User: The target is the protein-export protein SecB from Alphaproteobacteria: MNENNTENNQQLAPVVINAQYVRDISFEAPHVPQIFTELKSSPEIAVNVDVQAAKMQDNVFEVTLKIKTEAKVETKTAFLCEVEYGCIAGVNVPAEHVEPILLIEIPRLLFPFARNIIADLTRESGFPPLMINPIDFVGLYHQRLAEMQKQKEAENKTVN

The starting nanobody, numbered sequentially along its chain, is: QVQLQESGGGLVQAGGSLRLSCTTSGFTNSFGIDSWFRQAPGEEREFVGEINWYGTIIRYADSVKGRFTISRDNAKNTFYLQMNSLKTEDTAVYYCARSDYVSLYPDESLYGPWGQGTQVTVSS

Predicted structure:
């Protein structure tokens, strides 16, 4: 009986998306219909992104991509749009790689779906569809790591 | 069910050092973030620093960089805040907190449970 050997030989994909879903959507256009007469130029777009991950069980995580967009014409808000788009993912990588997978790779996979929801919401709400640019998740993640790097350098100076 | 308890606070002279401990009771998921916050009188609670579940990613507020160090001892279910080169503006109640979430940005609303707090007073 070699059931243990059989399971040890089974190759697991590093990342498997088991489910995708919307956790939350909100849309507000506080100055309709008058704002439509003011859309002579493209509005200024601000995009705020966060990613949140939680362990559900061994090698299984929920990853949620959160995108908030605000469109302004001069000083007036044309619309505010928030999307929280999530998934259940299997992550089968060494421990030191788990966090980059959760905060970089999986959000990158979810992004096209969240982007499309934002475009659909804005289009259906009477505005030109908003197609947000790709997000640099690698850059966002490395901003977190920069504080750890600076701290290690300071500790080395103090010790020496 | 999970409870956190800070210890190690006290009175210390400026330039001195102090080590705070946060001990966890009850079972916790190994995944997550362990963090320190502080609150001076009349001020909002502020983030101090955090350490993840395997100890390789540590983040600090700018105000404490180079002076404070977070570490953990998983065998004792304890994580620490080593505070060196203390300044009078470090005087505050220090809280430990746990989040079962990892995120790009700290979000105080995702933390729980919280400790009761321990007073640190830095005299000139």
């Amino acid at each position: 009986m070699n059931e243990n050997n059989t399971e040890n030989n089974q190759q697991l994909a590093p990342v498997v998306i088991n489910a995708q879903y919307v956790r939350d959507i909100s849309f507000e256009a506080p100055h309709v219909p008058q704002i439509f007469t003011e859309l002579k130029s493209s509005p200024e777009i601000a995009v705020n992104v966060d990613v949140q991950a939680a362990k559900m069980q061994d090698n299984v995580f929920e990853v949620t991509l959160k995108i908030k967009t605000e469109a302004k014409v001069e000083t007036k808000t044309a619309f505010l749009c928030e999307v929280e788009y999530g998934c259940i993912a299997g992550v089968n990588v060494p421990a030191e790689h788990v966090e980059p997978i959760l905060l970089i790779e999986i959000p990158r996979l979810l992004f096209p779906f969240a982007r499309n929801i934002i475009a659909d919401l804005t289009r259906e709400s009477g505005f030109p569809p908003l197609m947000i640019n790709p997000i640099d998740f690698v850059g966002l993640y490395h901003q977190r790591l920069a504080e750890m790097q600076k701290q290690k350098e300071a500790e080395n100076k103090t010790v020496n | 069910q999970v409870q956190l308890q800070e210890s190690g606070g006290g009175l210390v002279q400026a330039g001195g050092s102090l080590r705070l401990s946060c001990t966890t009771s009850g079972f916790t998921n190994s995944f997550g973030i362990d963090s320190w916050f502080r609150q001076a009188p009349g001020e909002e609670r502020e983030f101090v620093g955090e350490i993840n579940w395997y100890g390789t990613i540590i983040r600090y507020a700018d105000s404490v960089k180079g002076r404070f160090t977070i570490s953990r001892d998983n065998a004792k279910n304890t994580f620490y805040l080593q505070m060196n080169s203390l300044k009078t503006e470090d005087t505050a109640v220090y809280y430990c907190a746990r989040s079962d979430y990892v995120s790009l940005y700290p979000d105080e609303s995702l933390y729980g449970p919280w400790g009761q707090g321990t007073q640190v007073t830095v005299s000139s």

Model: All structures and binding effects discussed here are predicted rather than measured.

User: What does I58N/L104G do to the binder?

Model: I58 in CDR2 makes no lasting contact, while L104 in CDR3 forms backbone hydrogen bonds with target D50 and V51 and nestles against L103, L140 and Y141. The design ranks far lower, with no reliable binding mode. Glycine probably leaves that hydrophobic patch unfilled.

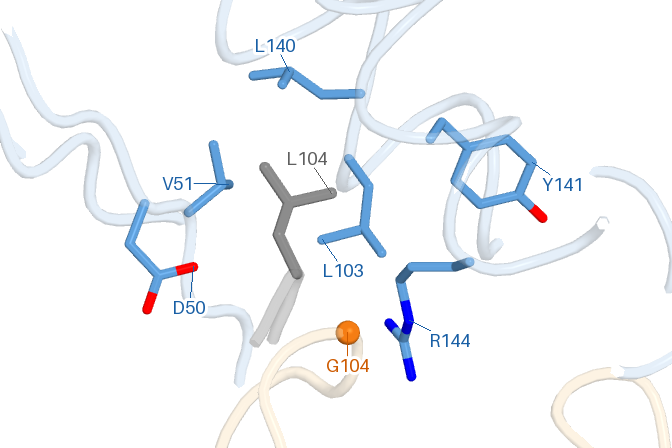
L104G is overlaid on the parent pose (old side chain gray, new orange), with target residues including V51, L140 and Y141 in blue. These views use one predicted model apiece and draw its polar contacts as dashes; the text follows the consensus of the predictions, so the two can differ.

User: And E50W/L104Q?

Model: This replaces the same leucine along with E50, which forms a salt bridge with target R144. The pair is predicted to be severely damaging, and the binder cannot be placed with confidence. Either the lost bridge or a polar amide among hydrophobic residues could be responsible.

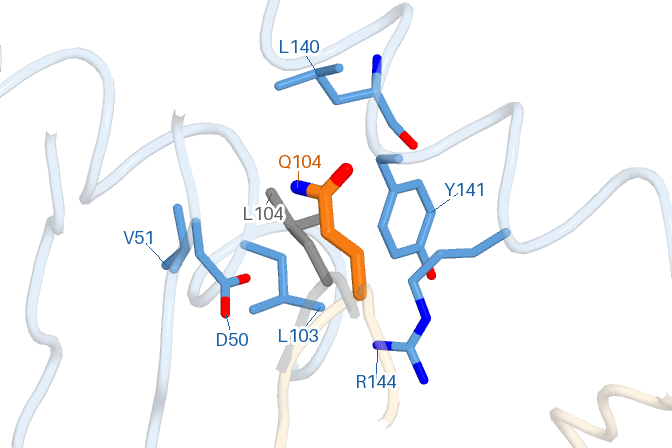
L104Q is overlaid on the parent pose near target V51, L140 and Y141.

User: What about Y54L/T56V?

Model: In CDR2, Y54 rests on target A95 and T56 has no regular partner. The mutations are predicted to be neutral, so the parent sequence stays. L54 still reaches A95, suggesting that this contact needs no aromatic ring.

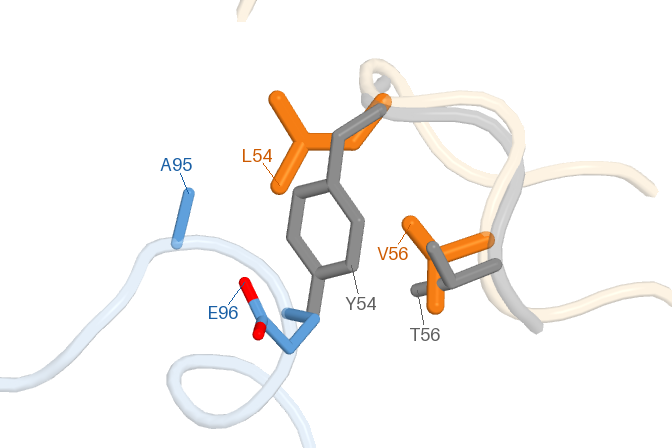
Y54L/T56V is shown beside target A95 and E96.

User: How does Y101M/L104K fare?

Model: Y101 lies against target Q52 and A54, and L104 occupies the hydrophobic patch. The calculation strongly disfavors this design and yields no dependable complex. Burying lysine near target R144 is plausibly costly, though Y101M may contribute.

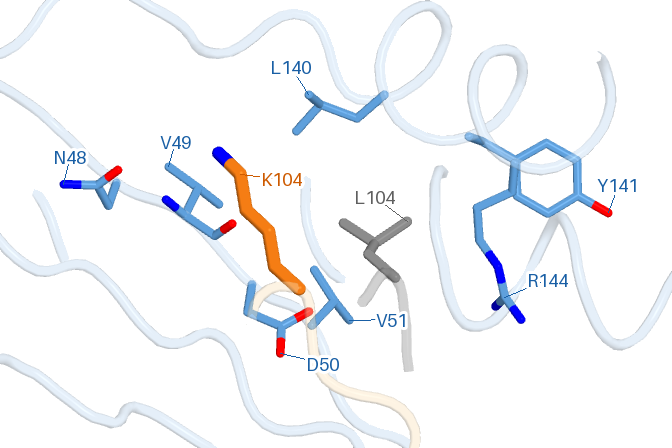
L104K is overlaid on the parent pose near target D50, L140 and R144.

User: What happens with R59L/Y105R?

Model: R59 presses against target R144, another positive charge, while Y105 contacts target D50 and bonds to it through the backbone. This design ranks higher and becomes the parent sequence. L59 only grazes R144, and R105 keeps the D50 contacts while hydrogen-bonding to the backbone of target V49. Both reduced repulsion and the extra bond may help.

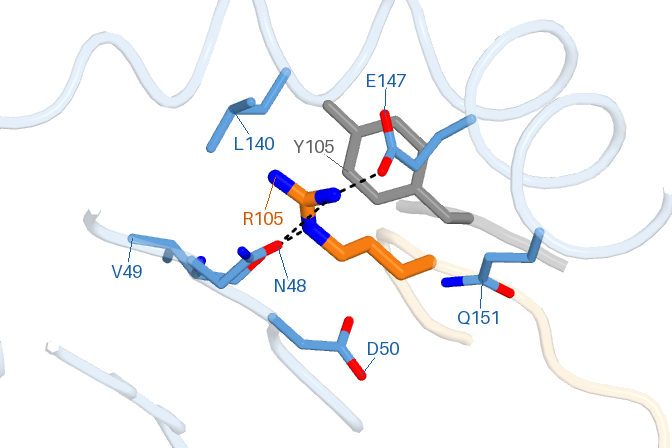
Y105R is shown with target N48, V49 and D50.

User: And I33E/E50Q?

Model: I33 in CDR1 brushes target E99 and R144, and E50 pairs with R144. The change is predicted to weaken binding. E33 takes over the salt bridge as Q50 nearly loses contact, but it also sits near the negative E99, which may make this a poorer place for an acid.

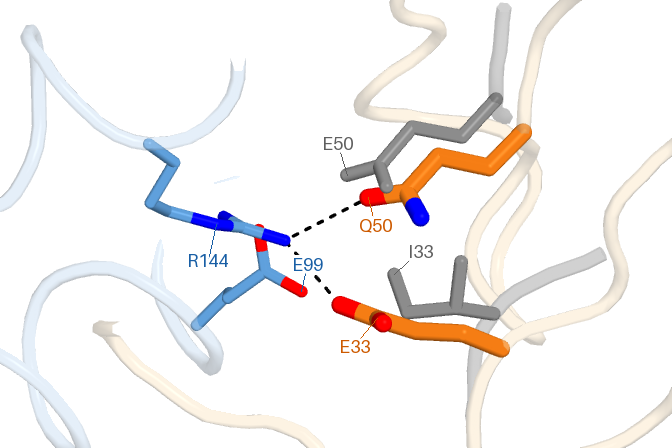
I33E/E50Q is shown with target E99 and R144.

User: What does L59Y/R105Y do?

Model: L59 hardly reaches target R144, while R105 engages target V49 and D50. The design ranks lower. Y59 leans on target R144 and L145, and binder S30 gains a hydrogen bond to target K55, but Y105 lacks the V49 bond. That loss may outweigh the gains.

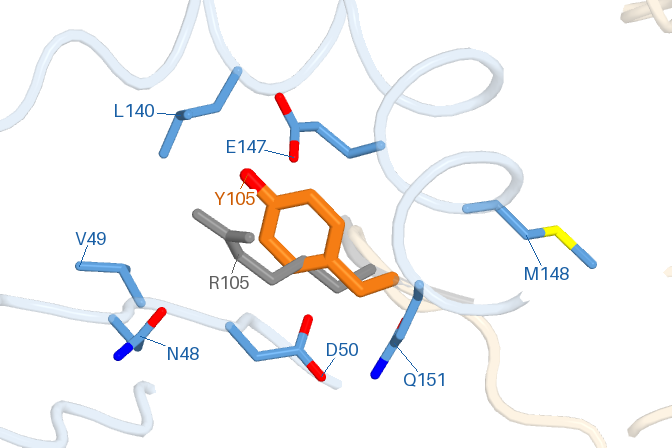
R105Y is shown near target N48, V49 and D50.

User: How about Y54R/Y101F?

Model: Y54 covers target A95 and V98, and Y101 meets target A54. These mutations are predicted to be deleterious. F101 retains A54, whereas R54 keeps only A95. Arginine may suit that nonpolar surface poorly, although the missing hydroxyl at 101 could also matter.

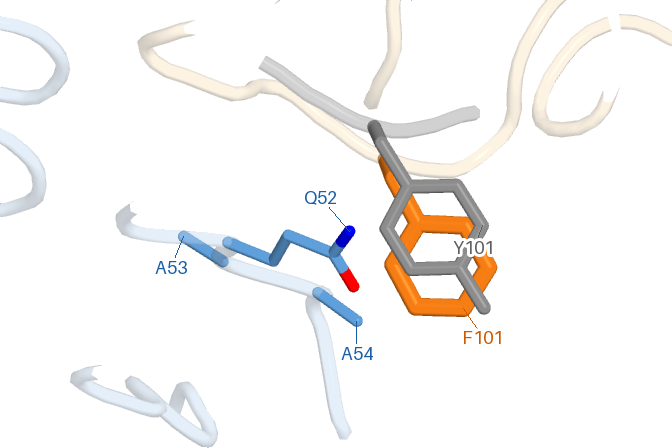
Y101F is shown beside target Q52, A53 and A54.

User: And L104F/P106A?

Model: L104 fills the hydrophobic patch, and P106 skims target R144 and M148. The calculation disfavors the pair. F104 preserves the backbone bonds and most packing, and A106 skims only M148, but binder R105 loses its bond to target V49. A bulkier ring or the loss of proline's rigidity may shift the loop.

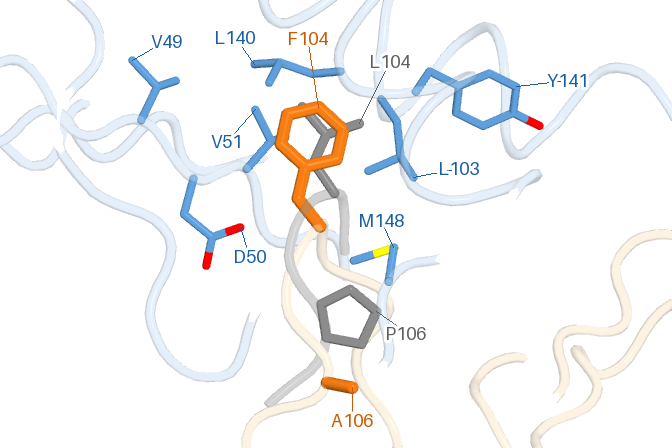
L104F/P106A is shown with target V49, V51, Y141 and M148.

User: What about V102Y/L104E?

Model: Near L104, V102 pairs backbone to backbone with target A53 and touches target E99 and L103. The design is predicted to be highly damaging, and no credible pose emerges. A carboxylate in the hydrophobic patch, close to target D50, is a likely cause, but this design cannot separate the mutations.

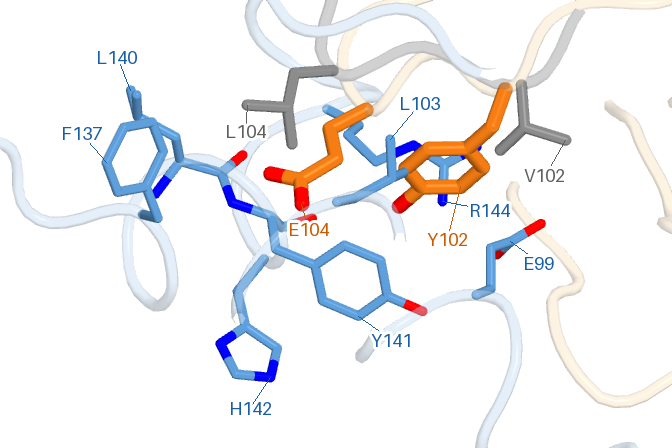
V102Y/L104E is overlaid on the parent pose near target E99, L103 and Y141.

User: And I58T/V102Y?

Model: I58 has no stable target contact, and V102 holds the contacts just described. This combination is predicted to be beneficial and is the new parent sequence. T58 stays uninvolved, while Y102 keeps valine's contacts and adds target L102. Binder I57 also reaches target P100, and binder S103 hydrogen-bonds to target D50 while leaving Q52. Fuller packing may explain the gain, and tyrosine's fit here points to L104E as the earlier problem.

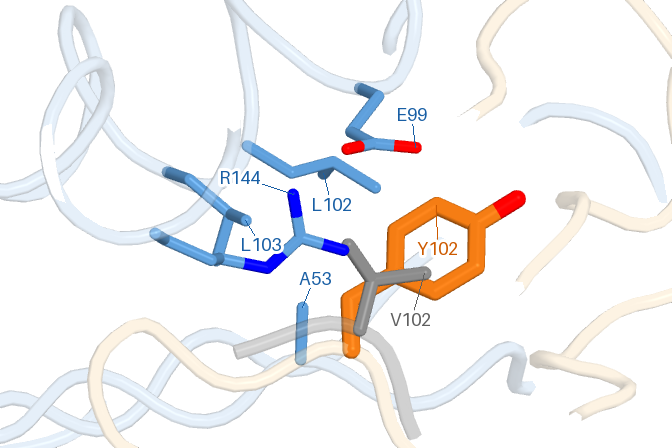
V102Y is shown with target A53, E99, L102 and L103.

User: What does S30E/Y102M do?

Model: S30 lightly touches target K55, and Y102 spans target E99, L102 and L103. The pair is predicted to strengthen binding and is carried forward. M102 keeps the A53 backbone bond and the packing except at L102, while E30 lies near a like charge, target D58. These contacts do not explain the gain.

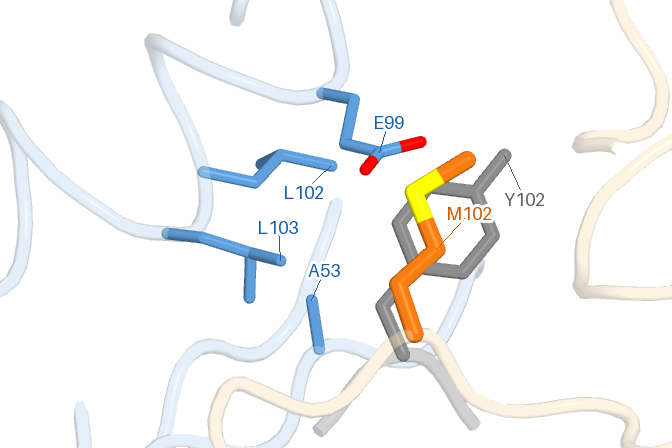
Y102M is shown with target A53, E99, L102 and L103.

User: How does N29D/Y101W fare?

Model: N29 makes a backbone hydrogen bond to target K55, and Y101 rests on target A54. The design ranks far lower. D29 forms a salt bridge with K55 and W101 spreads across target Q52 to A54, yet binder Y54 and T56 lose target V98 and A95, respectively. The new contacts may come at the expense of CDR2's fit.

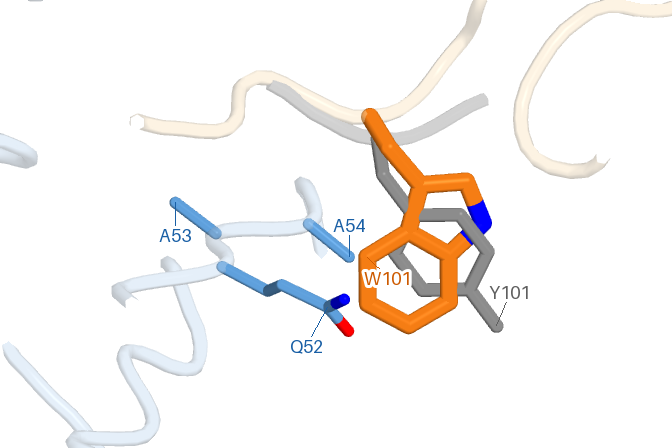
Y101W is shown beside target Q52, A53 and A54.

User: What about I57L/R105Y?

Model: I57 sits against target E99 and P100, and R105 contacts target D50, including through a backbone hydrogen bond. Binding is predicted to weaken sharply. L57 loses P100 and scarcely meets E99, while Y105 touches D50 without the bond. Both loops appear less well seated, so either mutation could be at fault.

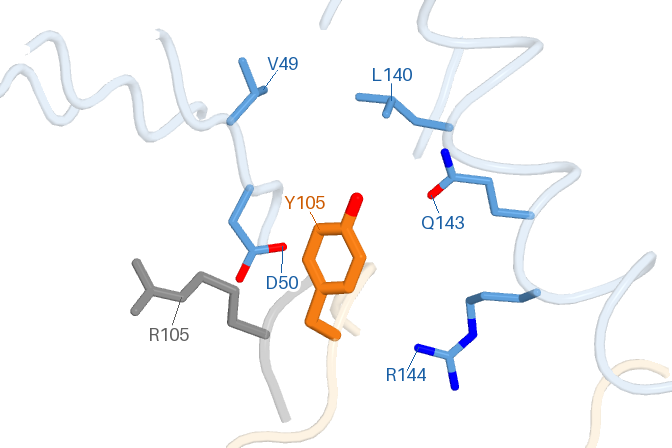
R105Y is shown near target V49, D50 and R144.

User: And M102S/L110T?

Model: M102 bonds to target A53 and lies against E99 and L103, while L110 has only a glancing contact with target Q52. The calculation strongly disfavors this design and leaves its placement uncertain. Small, polar serine probably cannot replace methionine's packing, though L110T is not tested alone.

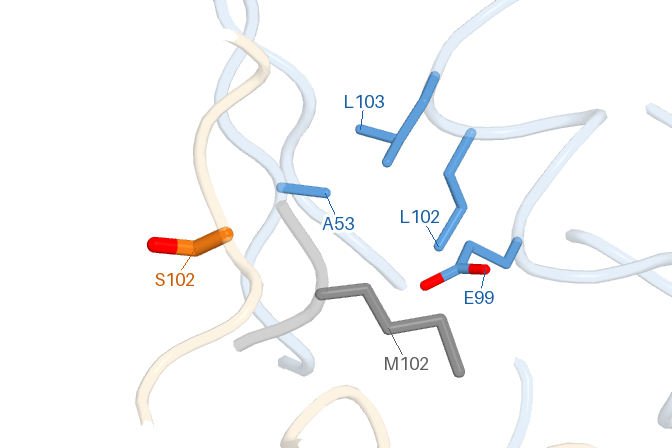
M102S is shown with target A53, E99 and L103.

User: What happens with Y54I/T56S?

Model: Y54 contacts target A95 and V98, and T56 contacts target A95 and E96. The pair is predicted to be highly deleterious. I54 trades V98 for E96, S56 keeps only E96, and binder N29 loses its bond to target K55, although binder W53 picks up V98. Smaller side chains may cover this helix less well, but Y54L/T56V is tolerated in the starting sequence, so shape or context probably matters too.

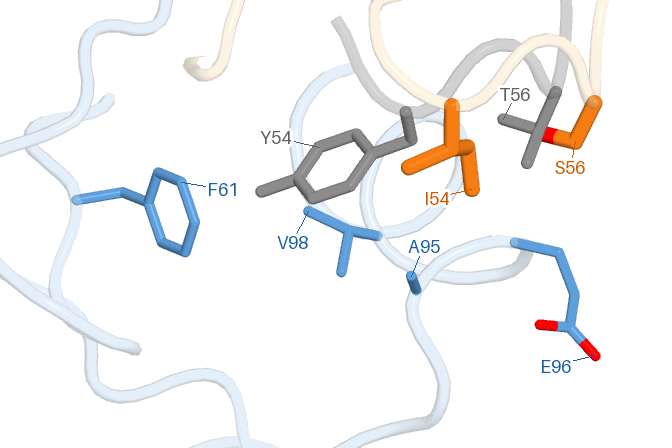
Y54I/T56S is shown with target A95, E96 and V98.

User: Which design ranks highest overall, and what does this target want?

Model: The design carrying S30E/I58T/R59L/V102M/Y105R ranks far higher than the start and has a confidently predicted interface: QVQLQESGGGLVQAGGSLRLSCTTSGFTNEFGIDSWFRQAPGEEREFVGEINWYGTITLYADSVKGRFTISRDNAKNTFYLQMNSLKTEDTAVYYCARSDYMSLRPDESLYGPWGQGTQVTVSS

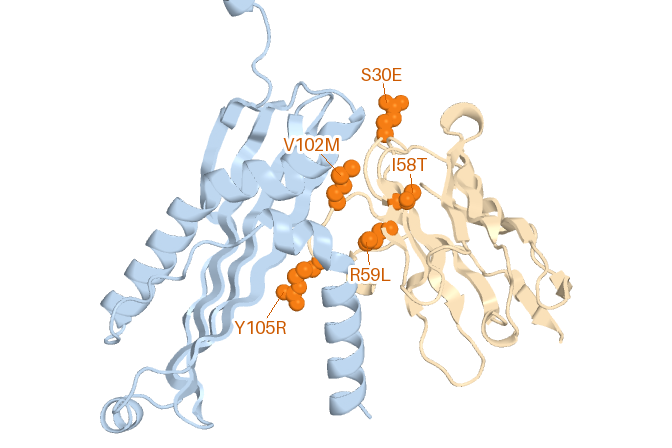
The final complex shows the target in pale blue, the binder in pale orange and side chains changed from the start as orange spheres.

The predictions favor a CDR3 whose backbone pairs with the target strand at V51 and A53, with leucine at 104 against target L103, L140 and Y141. They favor a large, mostly nonpolar residue at binder 102, such as methionine or tyrosine, and arginine at 105 together with leucine at 59, beside target R144. Around this core, binder F31 and Y101 cover target A54, while binder Y54, T56 and I57 supply largely nonpolar packing along the target helix from A95 to P100.

The calculation disfavors designs with glycine, polar or charged residues at 104, serine at 102, a return to tyrosine at 105, or reduced CDR2 packing. Because every mutation comes paired with another, these single-position preferences remain inferences.